Reshaping an antibody interface against a bacterial DUF2846 protein

The target was a bacterial DUF2846 domain-containing protein, possibly just one domain of it. Its site spanned strands, loops and a short helical stretch, mixing charged and hydrophobic residues. The binder was an antibody Fv, numbered sequentially along each chain. All structures and binding effects below were model predictions, and experiments might disagree.

Target sequence: MATGGTLILERNSERDIKFRDMYVLVDDMPEENVLFGQSLEVPLAPGEHRLRITNRLFHDEATFTVHEGETVRFTGINVLKPGVLNLVAMASGGVVYKPVLERN

Starting design: VH: QVQLLQGGAGLLKPSETLSLTCAVYGGSLSFYLWSWIRQPPGKGLEWIGEIFYEGNINYNPSLESRISISVDTSKNQVFLRVRFVTAADTAVYFCSGGPVFGPDTNALDIWGQGTMVTVSS VL: DIVMTQSPLSLPVTPGEPASISCRSSQSLLASNGNNYLVWYLQKPGQAPHLLIYLASNRASGVPGRFSGSGSGTDFTLKISRVEVEDVGVYYCMQTRRLPYTFGQGTKLEIK

The first step paired heavy-chain Asp104→Pro with Asn106→Asp and was predicted to impair binding severely. In CDR-H3, Asp104 had formed a salt bridge with target Arg20, and Asn106 had hydrogen-bonded to target Tyr23. The variant could not be placed reliably, so its contacts were unknown, but proline has no charge to offer an arginine.

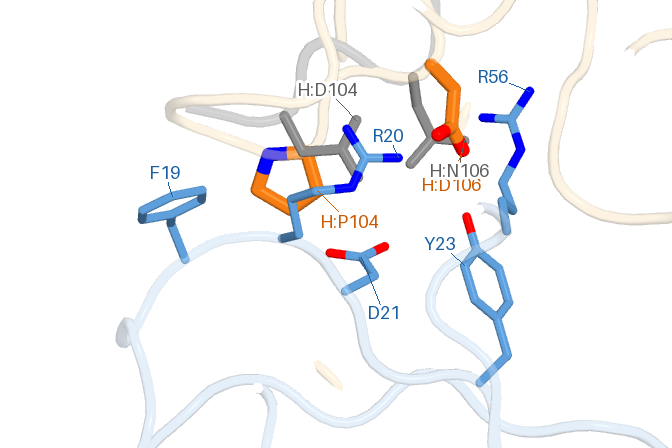
Heavy-chain Asp104→Pro and Asn106→Asp overlaid on the earlier pose near target Arg20, Asp21 and Tyr23, with old side chains gray, new ones orange and target residues blue. Dashes in these pictures mark polar contacts in a single prediction; the text goes by what most predictions agree on, which may be fewer bonds.

With heavy-chain Phe52→Leu and Val100→Glu, computed binding went down sharply. Phe52 in CDR-H2 had rested against target Leu57 and Phe58, and Val100 against Leu57. Again the pose was uncertain. Shrinking one hydrophobic partner and charging the other plausibly suited this oily patch poorly.

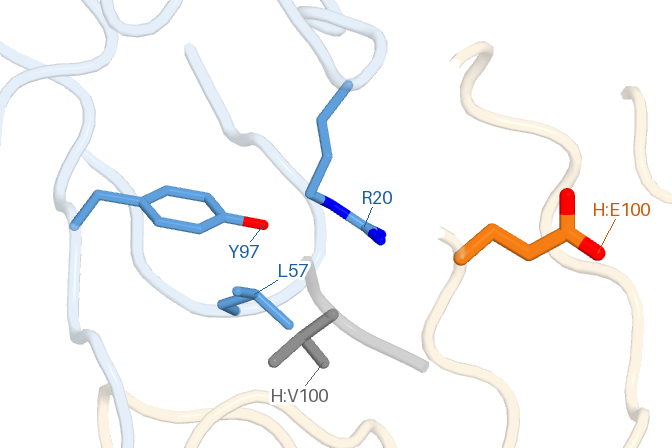
Heavy-chain Val100→Glu overlaid on the earlier pose, with target Arg20, Leu57 and Tyr97.

Heavy-chain Gly102→Thr plus light-chain Arg97→Lys made a much poorer predicted binder. Position 102 stayed marginal, but Arg97 in CDR-L3 had bonded to target Glu32 and Asn33, whereas lysine only brushed Glu31. Arginine's branched head may have mattered beyond its charge, although the two swaps were not separated.

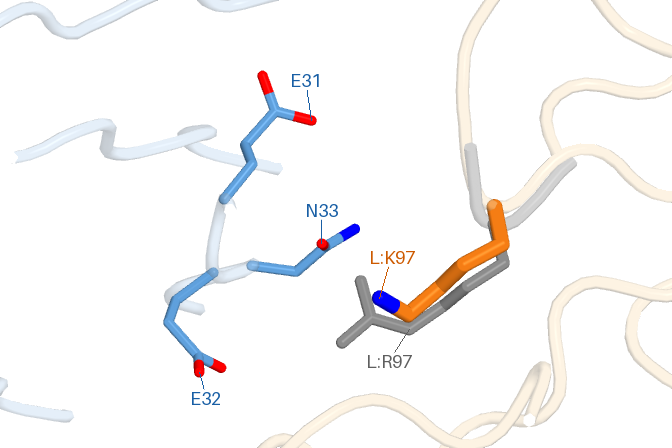
Light-chain Arg97→Lys with target Glu31, Glu32 and Asn33.

On its own, heavy-chain Asp104→Tyr was predicted to bind worse. Tyrosine gave up the salt bridge to target Arg20 and found no lasting contact. That pairing apparently outweighed any repulsion between Asp104 and nearby target Asp21.

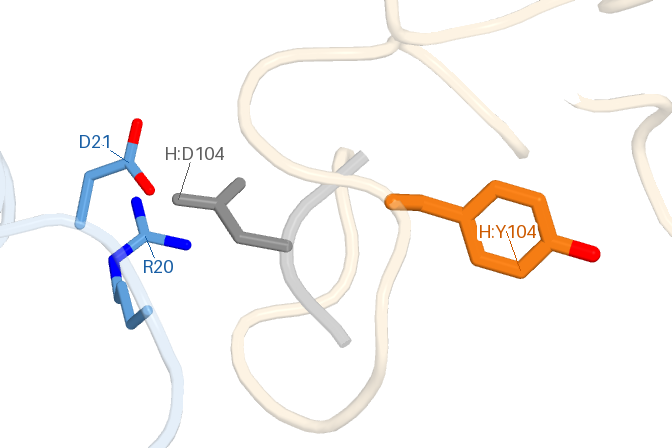
Heavy-chain Asp104→Tyr with target Arg20 and Asp21.

Light-chain Asn33→Ser was predicted to improve binding and became the running best. This CDR-L1 position still lay against target Asn33 and Leu35, but its backbone now hydrogen-bonded to the backbone of target Asn33 and to target Gln38. The smaller side chain probably let the loop settle closer.

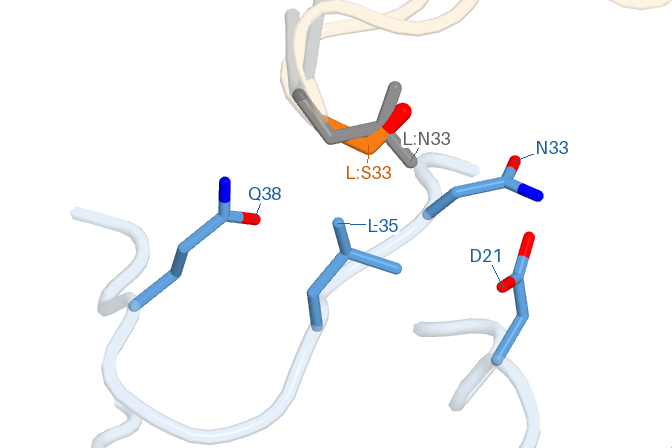
Light-chain Asn33→Ser with target Asn33, Leu35 and Gln38.

Next came heavy-chain Asn56→Asp with Gly98→Ser, and computed binding went up, so both were carried forward. Asp56 in CDR-H2 lost the hydrogen bond to target Thr54, kept the backbone pairing with Leu57 and engaged His59 more fully, including its backbone. Heavy-chain Asn106 also gained a bond to target Asp21. Ser98 made no stable target contact but might have shaped CDR-H3, so the credit could not be assigned.

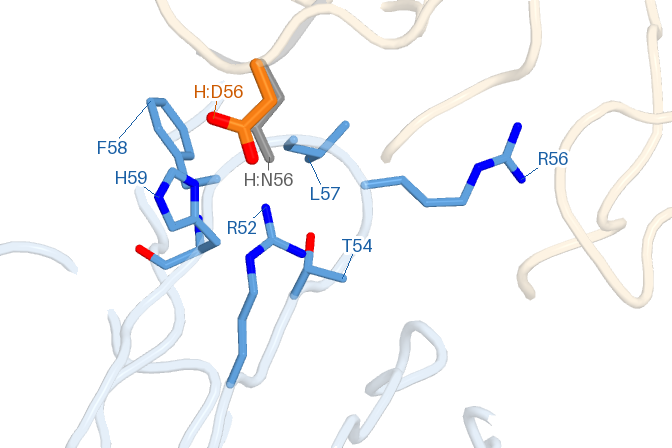
Heavy-chain Asn56→Asp with target Thr54, Leu57, Phe58 and His59.

Heavy-chain Phe31→Asn left predicted binding about the same and was not kept. The CDR-H1 phenylalanine had leaned on target Gly93, which asparagine only grazed, while heavy-chain Phe101 picked up target Val95. The ring at 31 seemed dispensable.

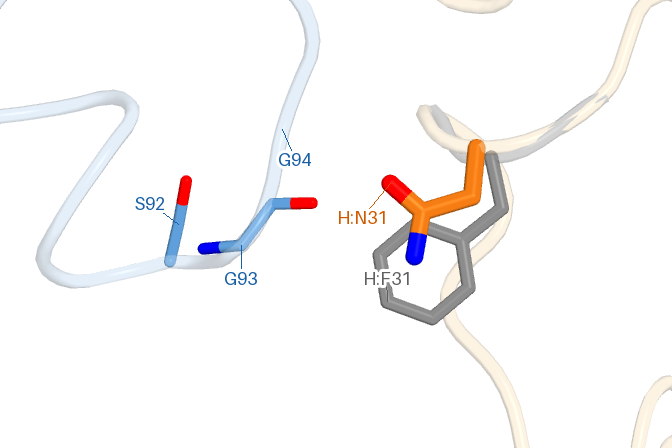
Heavy-chain Phe31→Asn with target Ser92, Gly93 and Gly94.

Combining heavy-chain Leu33→Lys with light-chain Ala31→Gly was predicted to impair binding greatly. Leu33 had touched target Arg56 and Leu57, but lysine retained only Leu57, and glycine loosened the contact with target Asn33. The pose shifted, and heavy-chain Glu50 lost its salt bridge to target Arg56. A positive charge beside that arginine was a likely problem, though it was not tested alone.

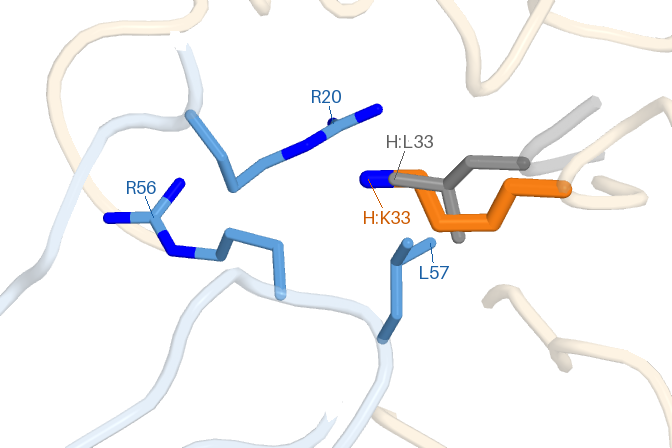
Heavy-chain Leu33→Lys with target Arg20, Arg56 and Leu57.

Computed binding went down with heavy-chain Pro99→His. Both residues merely skimmed target Arg20, so local contacts explained little. Light-chain Ser33 lost its backbone pairing with target Asn33, suggesting that the proline had helped position the binder indirectly.

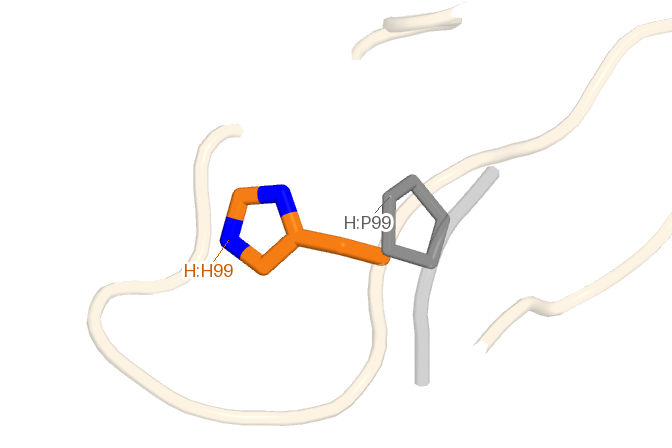
Heavy-chain Pro99→His, with no target residue close enough to be drawn.

A variant carrying heavy-chain Asp56→Lys and Asp104→Ser was predicted to bind much worse. Lys56 lost the bonds to target His59 and brought its charge near target Arg52. Ser104 hydrogen-bonded to target Arg20 but could not form a salt bridge, and the one between heavy-chain Glu50 and target Arg56 also disappeared. Either swap could have contributed, as each removed an acid facing basic target residues.

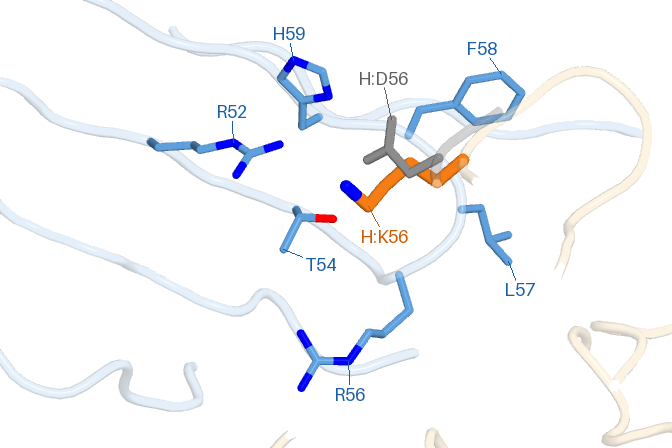
Heavy-chain Asp56→Lys with target Arg52, Leu57, Phe58 and His59.

Heavy-chain Ser30→Gly together with Phe101→Trp gave a better predicted binder, which became the running best. Position 30 was peripheral before and after. Phe101 in CDR-H3 had contacted target Met90, Val96 and Tyr97; tryptophan left Met90 but added Phe19, Leu80 and Val95. Heavy-chain Tyr53 and Glu54 also gained contacts with target Leu87 and Leu85, respectively. The larger ring probably filled the hydrophobic surface better, though a more flexible CDR-H1 might have helped too.

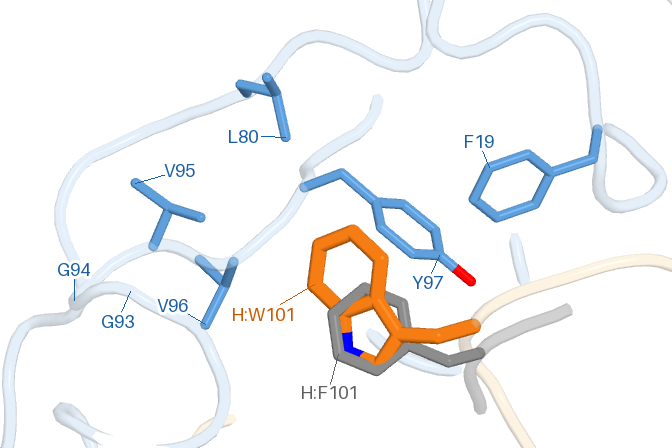
Heavy-chain Phe101→Trp with target Phe19, Leu80, Val95, Val96 and Tyr97.

After heavy-chain Gly102→Phe and Asp104→Val, computed binding went down steeply. Phe102 hardly reached target Phe19 and Arg20 despite its bulk, and Val104 touched Arg20 without pairing with its charge. Heavy-chain Glu50 again lost target Arg56. Nonpolar contact seemed a poor substitute for the salt bridge, although Phe102 may have shared the blame.

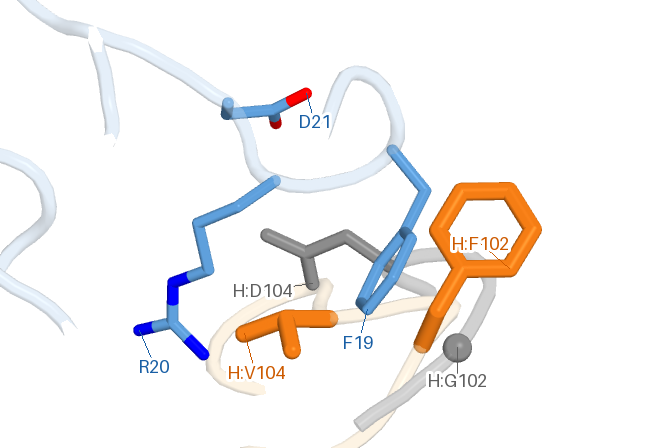
Heavy-chain Asp104→Val and Gly102→Phe with target Phe19, Arg20 and Asp21.

The single swap heavy-chain Asp104→Met produced a far poorer predicted binder. Methionine held no persistent target contact, and heavy-chain Leu33 and Glu50 both let go of target Arg56. Heavy-chain Asn106 bonded to target Arg20 instead, evidently without compensating. Like the tyrosine result, this pointed to a need for the acid itself.

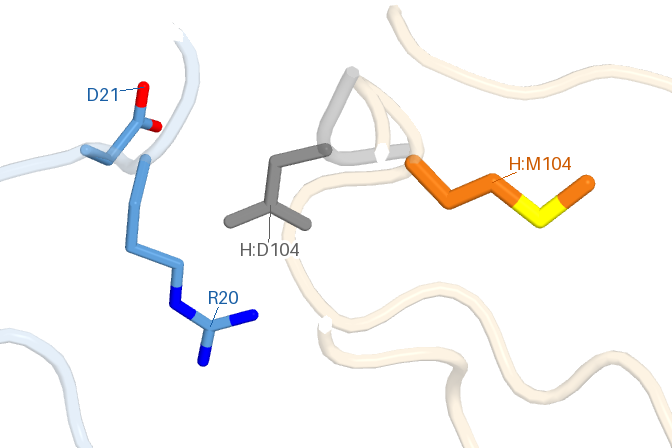
Heavy-chain Asp104→Met with target Arg20 and Asp21.

Heavy-chain Tyr53→Leu with Asp56→Ser had little effect on computed binding, and the running best stood. Leu53 lost tyrosine's contacts with target Leu85 and Leu87, and heavy-chain Glu54 released Leu85. Ser56 dropped target Phe58 and His59 but preserved the backbone pairing with Leu57. The contacts did not explain why so many losses were tolerated, but position 56 apparently did not require an acid.

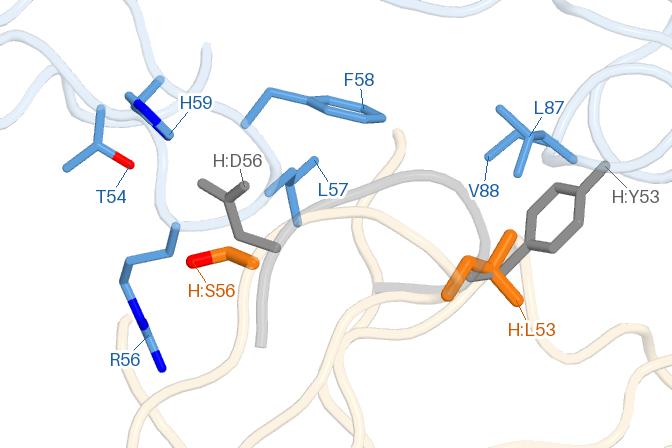
Heavy-chain Asp56→Ser and Tyr53→Leu with target Leu57, Phe58, His59 and Leu87.

Light-chain Tyr37→Ala was predicted to impair binding. The CDR-L1 tyrosine had both packed against and hydrogen-bonded to target Asp21 and Asn33, and alanine reached neither. Light-chain Ala31 and Arg97 also lost target Asn33, so the ring probably supported a wider polar network.

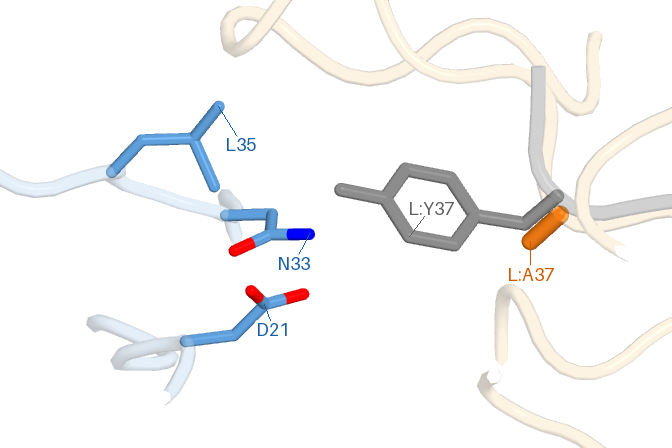
Light-chain Tyr37→Ala with target Asp21, Asn33 and Leu35.

With heavy-chain Tyr53→Leu and Glu54→Asp, the antibody was predicted to bind far worse. Glu54 had reached the backbone of target Val84 and Leu85. The shorter Asp54 instead paired its backbone with target Leu57, which heavy-chain Asp56 no longer did, and Leu53 moved from target Leu85 and Leu87 onto Leu57 and Phe58. Since Leu53 had been tolerated alongside Ser56, Asp54 or this particular combination probably threw CDR-H2 out of register.

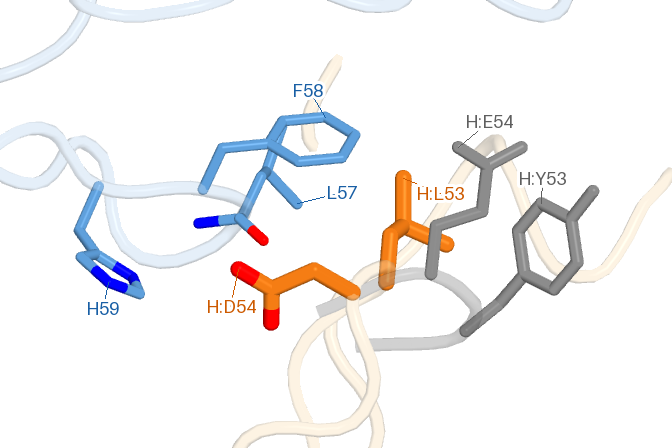
Heavy-chain Glu54→Asp and Tyr53→Leu, with the old binder overlaid on the new pose near target Leu57, Phe58 and His59.

The overall best design carried light-chain Asn33→Ser and heavy-chain Ser30→Gly, Asn56→Asp, Gly98→Ser and Phe101→Trp. It was predicted to bind far better than the start, with a confidently modelled interface.

Final design: VH: QVQLLQGGAGLLKPSETLSLTCAVYGGSLGFYLWSWIRQPPGKGLEWIGEIFYEGDINYNPSLESRISISVDTSKNQVFLRVRFVTAADTAVYFCSGSPVWGPDTNALDIWGQGTMVTVSS VL: DIVMTQSPLSLPVTPGEPASISCRSSQSLLASSGNNYLVWYLQKPGQAPHLLIYLASNRASGVPGRFSGSGSGTDFTLKISRVEVEDVGVYYCMQTRRLPYTFGQGTKLEIK

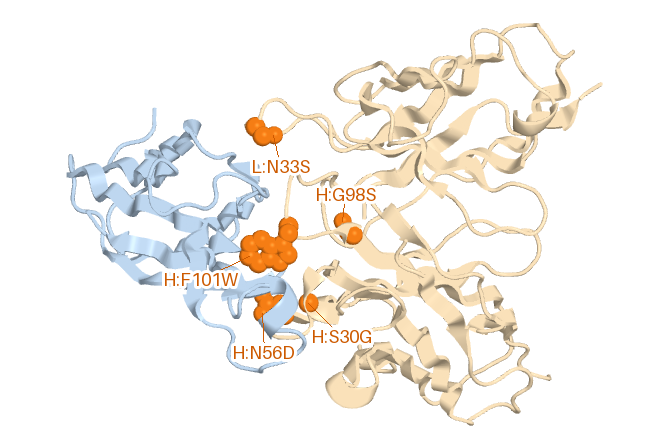
The whole final complex, with the target pale blue, the binder pale orange and side chains that differ from the start as orange spheres.

For this target, the predictions favored acids facing its arginines: heavy-chain Asp104 at Arg20 and, on indirect evidence, Glu50 at Arg56. They also favored hydrophobic heavy-chain residues at 33, 52 and 100 around target Leu57 and Phe58, and a large aromatic at 101 against target Phe19, Leu80 and Val95 to Tyr97. CDR-H2 fared best with a long acid at 54 and a small polar or acidic residue at 56, pairing its backbone with target Leu57. Most of these preferences came from paired swaps and remained tentative.

On the light chain, the predictions favored a small serine at 33, tyrosine at 37 and probably arginine at 97, together engaging target Asp21, Glu32 and Asn33. Heavy-chain 31 looked tolerant of change. The things to avoid were replacing heavy-chain Asp104 with an uncharged residue, disturbing heavy-chain Pro99, trimming light-chain Tyr37 and, less certainly, enlarging heavy-chain Gly102, putting a charge at heavy-chain 100 or placing lysines near target Arg52 and Arg56.